The target was a GCN5-related N-acetyltransferase from Cyanophyceae.

Target sequence: MQIQFCDDPDKIDLATLQNLFNLCAFWAEGRSQDGLAIAIANSNPVITVWEGERLIGFSRATTDCVYRATIWDVVVHPEYRGIGLGSTLVETMLAHPRLCNVERVYLMTTYQQNFYKQIGFQENQTTTMVIYNHDFPQHHIATQELIINNQETI

Starting minibinder sequence: EVPGARGRRDPATGHKEITVDAPNGRILAAAVVAYQYQLLPPDLSPEARRAVRRRLERLERKAAR

Folding the sequences together gives this model.
């Protein structure tokens, strides 16, 4: 099989990306196309993975290019798991010139700690703090609960 | 055996496209990152270019184990 890695966010069809998230990204199920477009426009790098015209992988990062970066939304199509695509996607992100010399690169995972440890991430010794926006626009999210799905996305 | 990998940069946008073969159902991360390094823009600062190269070299050493 031939696999393409692409860093051009303008090649992304938002409906196709939405379907990929709905298929395999329990934390991002029901995101609106408008919300995805805004998130992508504010992310760099954005890397997509393709087999032919089929979108099979995605990730995006936010960064100041010096001190801090966060890798977001690492997703791999379920039919393409077990071939090293997830680790290759994350390594390609980490080697990107906007990320490769950043002091700390973060991500958040609910279930994939061992996968990321194999790449070189370690569990953070500090606790994150969060404020929830109870007024967040509902048209960017589904009404369903997002907490009870143990499916792997990597 | 190294998969047949190739890469190109769109001259209008600077964006990159890297194609790798997975003939045994496995993608080699070092191959993709090597092409990402080779396709870096020529005006990238020397410091950033060195940082990308160091990442690639670390990944190649890991793969050699």
């Amino acid at each position: 099989m031939q696999i393409q890695f692409c860093d051009d966010p303008d090649k992304i069809d938002l409906a196709t990306l939405q379907n990929l998230f709905n298929l395999c990204a329990f934390w991002a199920e029901g995101r609106s196309q408008d919300g995805l477009a805004i998130a992508i426009a504010n992310s760099n790098p954005v890397i997509t993975v393709w087999e032919g015209e089929r979108l099979i992988g995605f990730s995006r990062a936010t960064t100041d290019c010096v001190y801090r970066a966060t890798i977001w939304d690492v997703v791999v199509h379920p039919e393409y798991r077990g071939i090293g695509l997830g680790s290759t996607l994350v390594e390609t992100m980490l080697a990107h010139p906007r990320l490769c010399n950043v002091e700390r690169v973060y991500l958040m995972t609910t279930y994939q700690q061992n996968f990321y440890k194999q790449i070189g991430f370690q569990e953070n010794q500090t606790t994150t703090m969060v404020i929830y926006n109870h007024d967040f626009p509902q048209h960017h999210i589904a009404t369903q609960e997002l907490i009870i799905n143990n499916q792997e996305t990597i | 055996e190294v998969p047949g990998a190739r890469g190109r940069r769109d001259p209008a946008t600077g964006h990159k496209e890297i194609t790798v073969d997975a003939p045994n159902g496995r993608i080699l991360a070092a191959a993709v990152v090597a092409y990402q390094y080779q396709l870096l823009p020529p005006d990238l600062s020397p410091e950033a270019r060195r940082a990308v190269r160091r990442r690639l070299e670390r990944l190649e050493r890991k793969a050699a184990r």

Every structure and binding effect described here was computed, not measured.

The first step put methionine in place of binder Lys16, and the model suggested higher affinity than before. At this second-strand position, lysine had formed a salt bridge with target Asp7. Methionine gave that up but kept the backbone hydrogen bonds to Asp7. Among other shifts, binder Glu17 gained a salt bridge with target Lys11, which may have contributed. This variant became the working design.

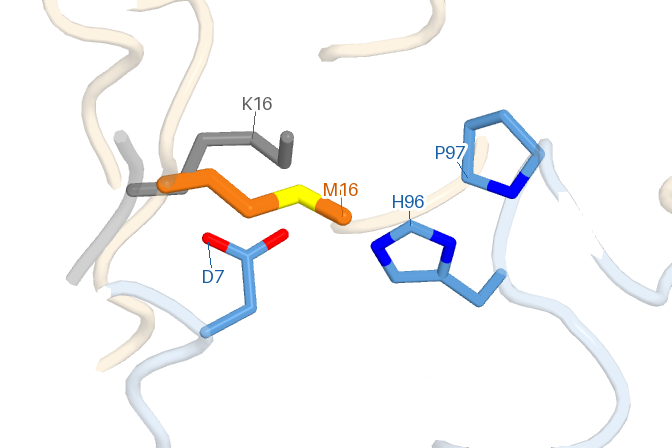
Methionine (orange) in place of binder Lys16 (gray), with target Asp7, His96 and Pro97 in blue. These views use one predicted model apiece and draw its polar contacts as dashes; only those that persist from model to model count as bonds in the text.

With leucine in place of Gly25, in a binder loop, the complex was predicted to be about as tight as the working design's. Leucine rested against target Ile83, which glycine had only grazed, but binder Ile27 lost its contacts with target Ile3 and Ile83. Gains and losses may have cancelled, and the mutation was dropped.

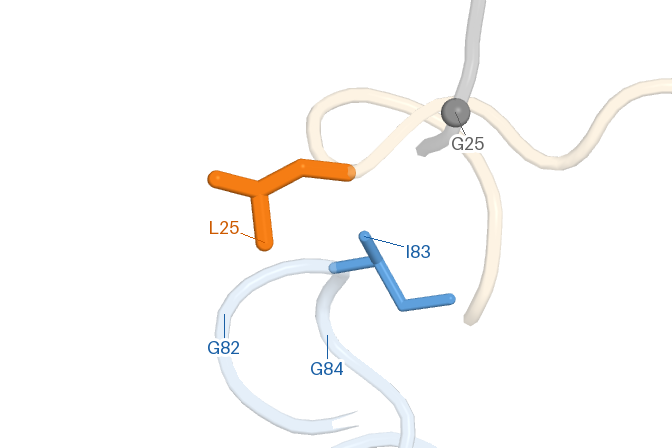
Leucine in place of binder Gly25, with the earlier binder overlaid on the new pose near target Gly82, Ile83 and Gly84.

A binder with serine in place of Leu28 and asparagine in place of Lys62 was expected to come out ahead of the working design. Loop position 28 remained at the fringe of target Thr88, while position 62, in the second helix, lost a hydrogen bond to the backbone of target Gln118. These contacts did not explain the gain, and neither mutation could be credited alone. Both were carried forward.

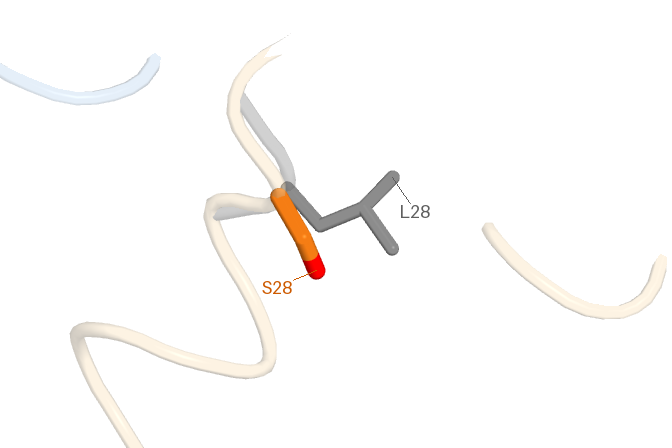
Serine in place of binder Leu28, with no target residue near enough to show.

With arginine in place of Leu59, the binder was predicted to grip the target far worse. This second-helix leucine had lain against target Glu91, and arginine kept the contact and added a salt bridge. The longer side chain may have fitted too poorly for the charge pairing to compensate. Leucine was retained.

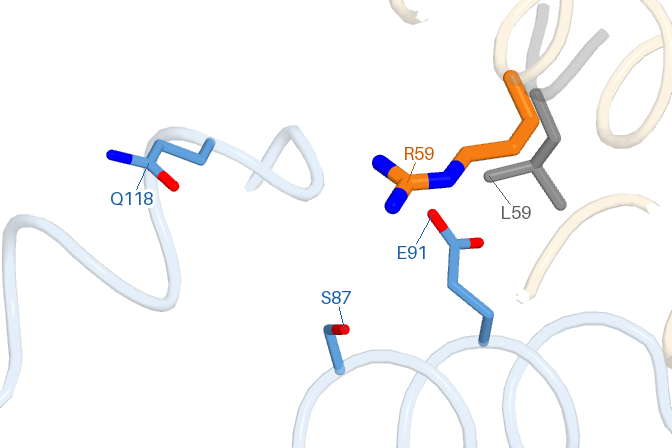
Arginine in place of binder Leu59, near target Ser87, Glu91 and Gln118.

In the calculations, proline in place of binder Arg26, together with isoleucine in place of Ala29, appeared to compromise binding severely. Loop position 26 remained marginal to the interface. In the first helix, isoleucine kept alanine's contacts with target Thr88 and Glu91 and reached Ser87, but binder Ile27 lost touch with target Phe5. Either a stiffened loop or a crowded helix could have been responsible, and neither mutation was kept.

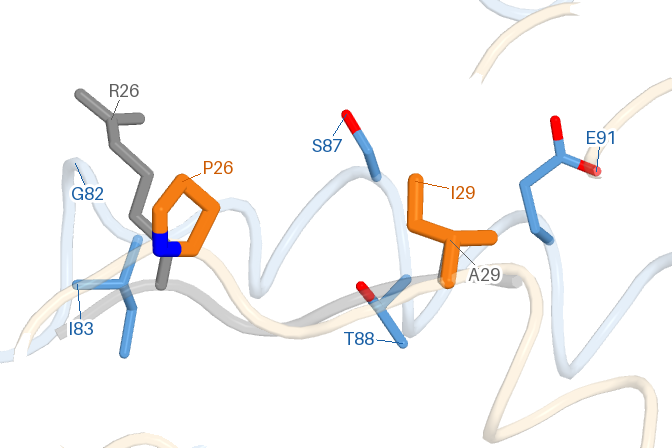
Proline in place of binder Arg26 and isoleucine in place of Ala29, near target Gly82, Ile83, Ser87, Thr88 and Glu91.

For the variant with methionine in place of binder Tyr35, predicted binding was improved. Neither residue made a lasting target contact from this first-helix position, so the effect was presumably indirect. Binder Arg6, Val20 and Gln36 gained contacts with target Gln2, Ile3 and Ala95, respectively, while binder Ala29 and Val33 lost theirs with target Glu91 and Ala95. The mutation joined the working design.

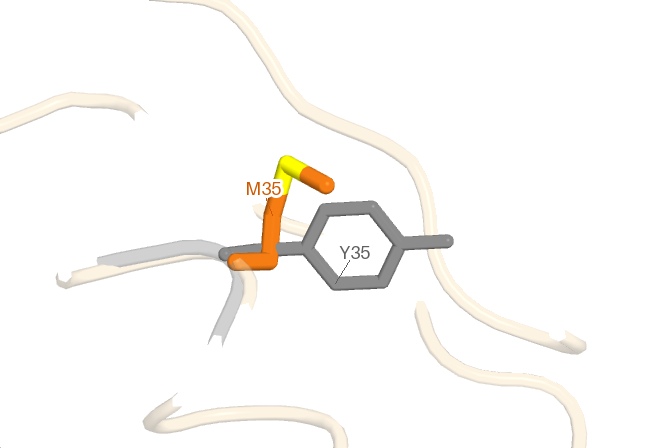
Methionine in place of binder Tyr35, with no target residue near enough to show.

The model suggested that tyrosine in place of binder Arg26 left affinity about where it was. In the working design, arginine now formed a hydrogen bond to the backbone of target Gly82. Tyrosine exchanged this for nonpolar contact with target Ile83, apparently an even trade, and was not adopted.

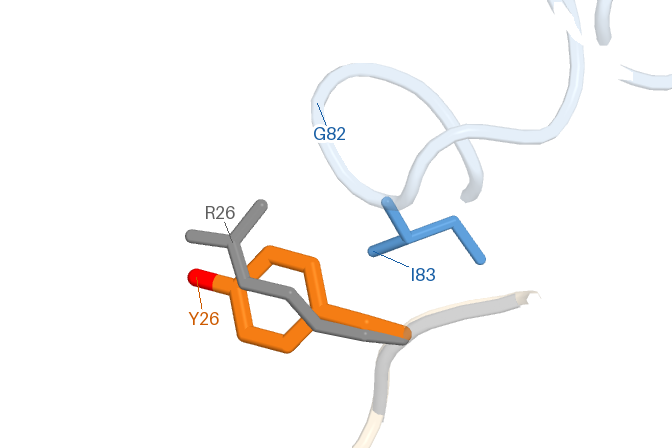
Tyrosine in place of binder Arg26, beside target Gly82 and Ile83.

With arginine in place of binder His15, the modelled complex held about as tightly as before. The second-strand histidine had hydrogen-bonded to target Asp7 and touched Asp8, whereas arginine lay along target Asp8 and Pro9. The histidine's hydrogen bonds thus seemed replaceable, but the working design stayed as it was.

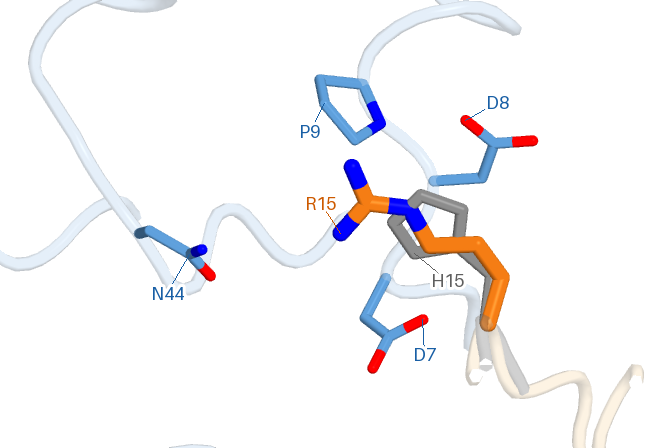
Arginine in place of binder His15, near target Asp7, Asp8, Pro9 and Asn44.

A binder with threonine in place of Ile18 and tryptophan in place of Ile27 was expected to fall behind the working design. Threonine preserved the backbone pairing with target Phe5. In the loop, tryptophan gained a hydrogen bond to target Thr88 but lost isoleucine's contact with target Phe5 and backbone pairing with Ile83. The ring may have been too bulky for this hydrophobic patch, although a cost from threonine could not be excluded. Both were discarded.

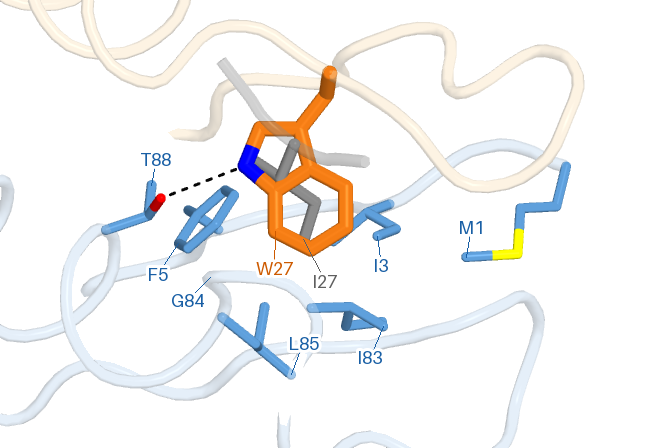
Tryptophan in place of binder Ile27, among target residues including Ile3, Phe5, Ile83, Leu85 and Thr88.

With phenylalanine in place of Leu59, the binder's computed grip was weaker. The ring still met target Glu91, but binder Gln36 lost contact with target Ala95. As with arginine, a side chain larger than leucine seemed to fit poorly, here without any charge. The mutation was rejected.

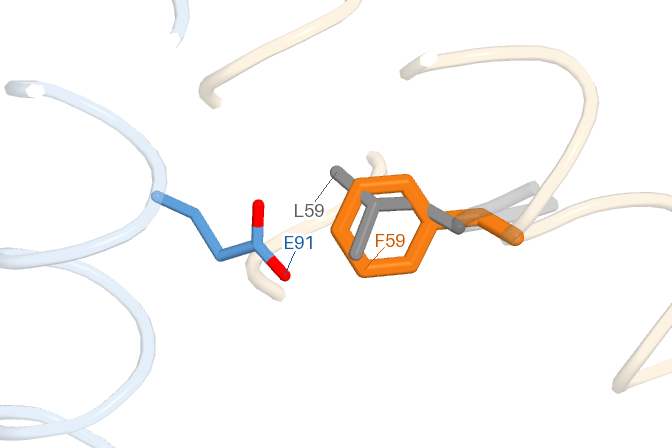
Phenylalanine in place of binder Leu59, beside target Glu91.

In the calculations, alanine in place of binder Arg26 appeared neutral. The hydrogen bond to target Gly82 disappeared, and alanine only brushed target Ile83, suggesting that the long, charged side chain contributed little. Arginine remained in the working design.

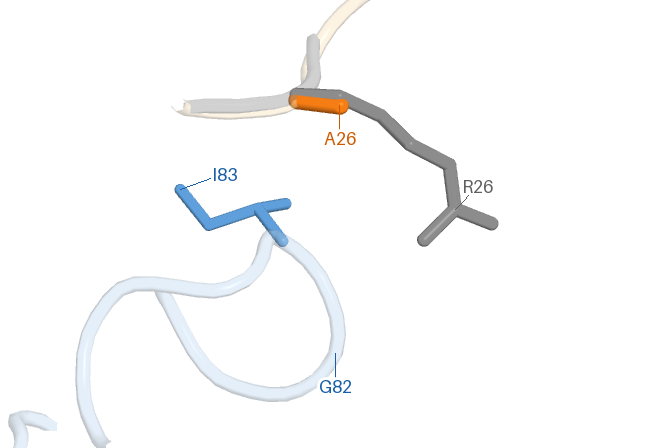
Alanine in place of binder Arg26, beside target Gly82 and Ile83.

For the variant with tyrosine in place of binder Leu59, predicted binding was impaired. Tyrosine stayed against target Glu91 and added a hydrogen bond to it, while binder Arg55 lost contact with target Ala95. Extra bulk again seemed to outweigh a new polar interaction, and leucine was kept.

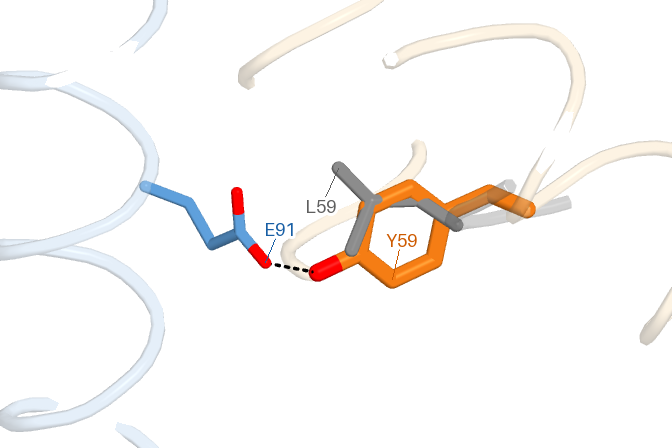
Tyrosine in place of binder Leu59, beside target Glu91.

The model suggested that alanine in place of binder Val20, with glutamine in place of Arg26, left affinity essentially unaltered. Alanine lost valine's side-chain contact with target Ile3 but preserved the backbone pairing, which may have mattered more. Glutamine kept the hydrogen bond to target Gly82 and also leaned on Ile83, so compensation was possible too. Neither was carried forward.

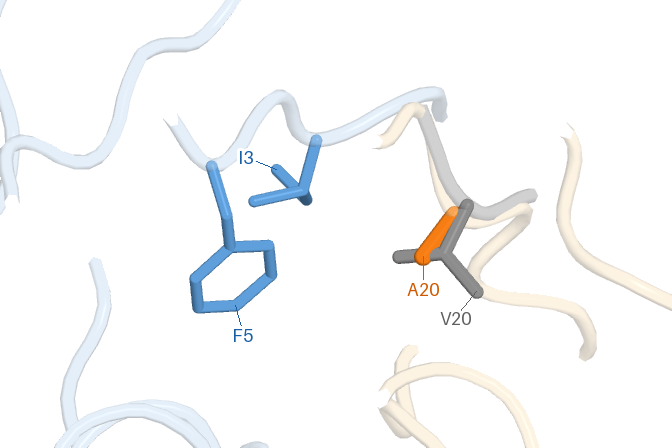
Alanine in place of binder Val20, near target Ile3 and Phe5.

With valine in place of binder Ile27, the complex was predicted to be about as tight as the working design's. The shorter side chain no longer reached target Ile3 or Leu85, but still met Phe5, Ile83 and Thr88, and the backbone pairing with target Ile83 survived. A smaller aliphatic residue seemed sufficient, though it was not adopted.

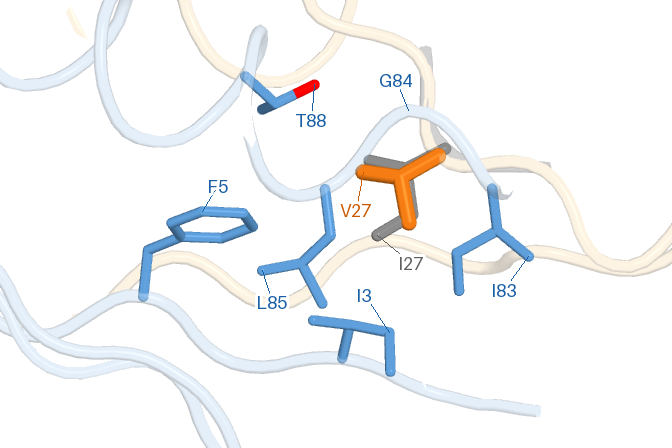
Valine in place of binder Ile27, among target Ile3, Phe5, Ile83, Gly84, Leu85 and Thr88.

A binder with leucine in place of Ile27 was expected to come out level with the working design. Leucine lost target Phe5 and Thr88 and sat against Ile3, Gly84 and Leu85. Like valine and unlike tryptophan, it preserved the backbone pairing with target Ile83, which may have counted for more than any single side-chain contact. Isoleucine was retained.

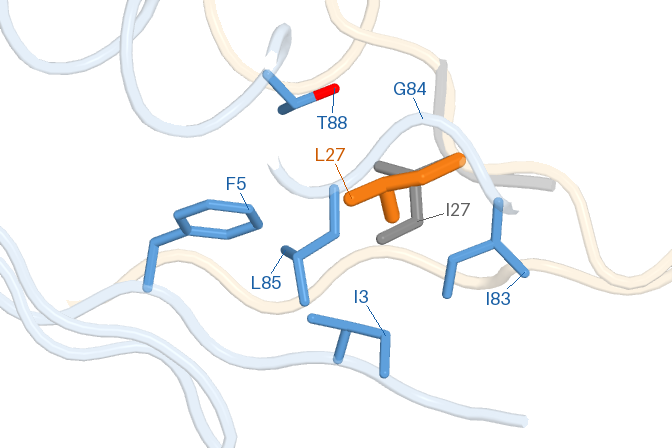
Leucine in place of binder Ile27, among target Ile3, Phe5, Ile83, Gly84, Leu85 and Thr88.

With isoleucine in place of Gln36, the binder's modelled grip was about the same. This first-helix position lost its hydrogen bond to the backbone of target Thr92 but still touched Thr92 and Ala95. New contacts from binder Ala29, Val32 and Val33 may have offset the loss. The mutation was set aside.

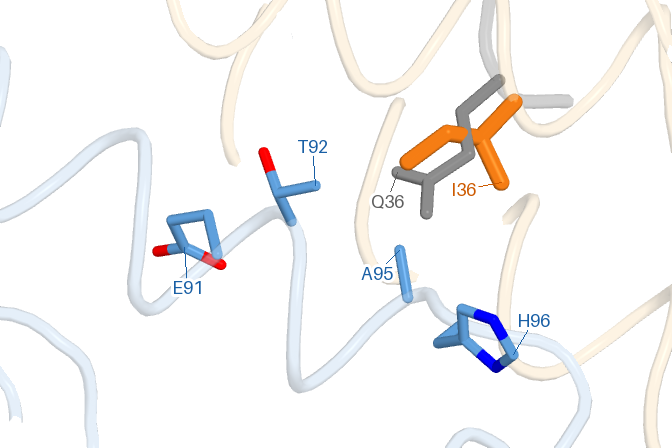
Isoleucine in place of binder Gln36, near target Glu91, Thr92, Ala95 and His96.

In the calculations, arginine in place of binder Met16, with valine in place of Leu40, appeared to compromise binding. Arginine restored a salt bridge with target Asp7 and reached Pro97. Valine kept leucine's loop contact with target Pro97, but binder Pro41 lost its own. The result echoed the earlier preference for methionine over lysine, although the mutations were not separated. Neither was kept.

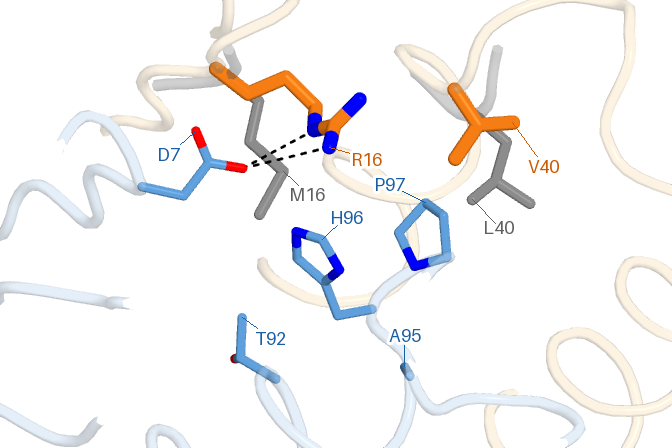
Arginine in place of binder Met16 and valine in place of Leu40, near target Asp7, Thr92, Ala95, His96 and Pro97.

For the variant with threonine in place of binder Glu47 and tyrosine in place of Leu59, predicted binding was impaired. Position 47, in the second helix, only skimmed target Asn101 with either residue. Tyrosine again hydrogen-bonded to target Glu91 as binder Arg55 parted from target Ala95. Because tyrosine alone had behaved the same way, it was the likely cause. Both were dropped.

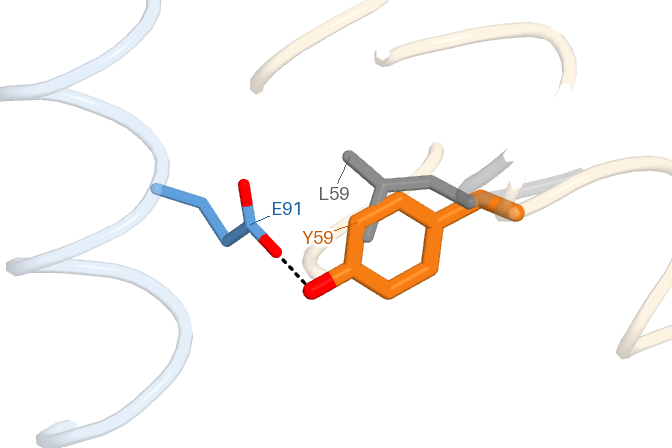
Tyrosine in place of binder Leu59, beside target Glu91.

The best design overall carried methionine in place of Lys16, serine in place of Leu28, methionine in place of Tyr35 and asparagine in place of Lys62. It was predicted to bind far better than the starting design, and its interface was modelled with confidence.

Final sequence: EVPGARGRRDPATGHMEITVDAPNGRISAAAVVAMQYQLLPPDLSPEARRAVRRRLERLERNAAR

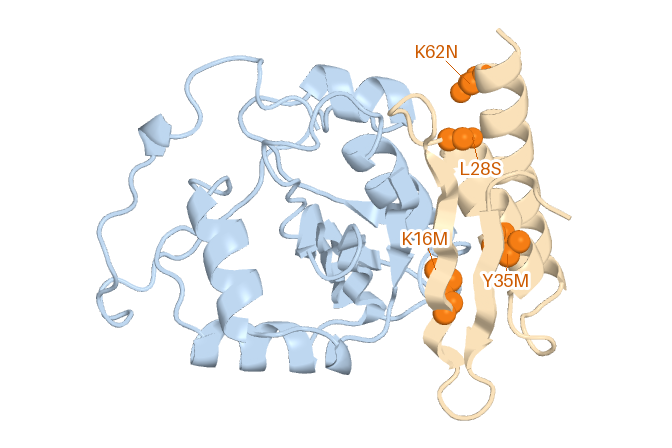
The whole final complex, with the target in pale blue, the binder in pale orange and the side chains that differ from the start as orange spheres.

The predictions favored a binder whose second strand paired with the target's N-terminal segment, through backbone hydrogen bonds from binder positions 16, 18, 20 and 22 to target Asp7, Phe5, Ile3 and Met1. Methionine was preferred to a positive residue at binder position 16. Binder position 27 suited isoleucine, valine or leucine, each covering part of the hydrophobic patch around target Ile3, Phe5, Ile83 and Leu85 while preserving the backbone bond to Ile83.

The target helix spanning Thr88 to Ala95 was met by small or aliphatic side chains at binder positions 29, 32, 33, 52 and 59, by glutamine or isoleucine at 36, and by binder Arg55, which formed a salt bridge with target Glu91. Binder Leu40, Pro41 and Leu44 gathered around target Pro97. Off the main contact surface, the predictions favored binder Met35 and the pair Ser28 and Asn62, while binder positions 15 and 26 tolerated some variety.

The clearest thing to avoid was arginine or an aromatic ring in place of binder Leu59, even when it added a polar bond to target Glu91. Binder Pro26 with Ile29, Thr18 with Trp27, and Arg16 with Val40 were also disfavored, although each was assessed only as a pair.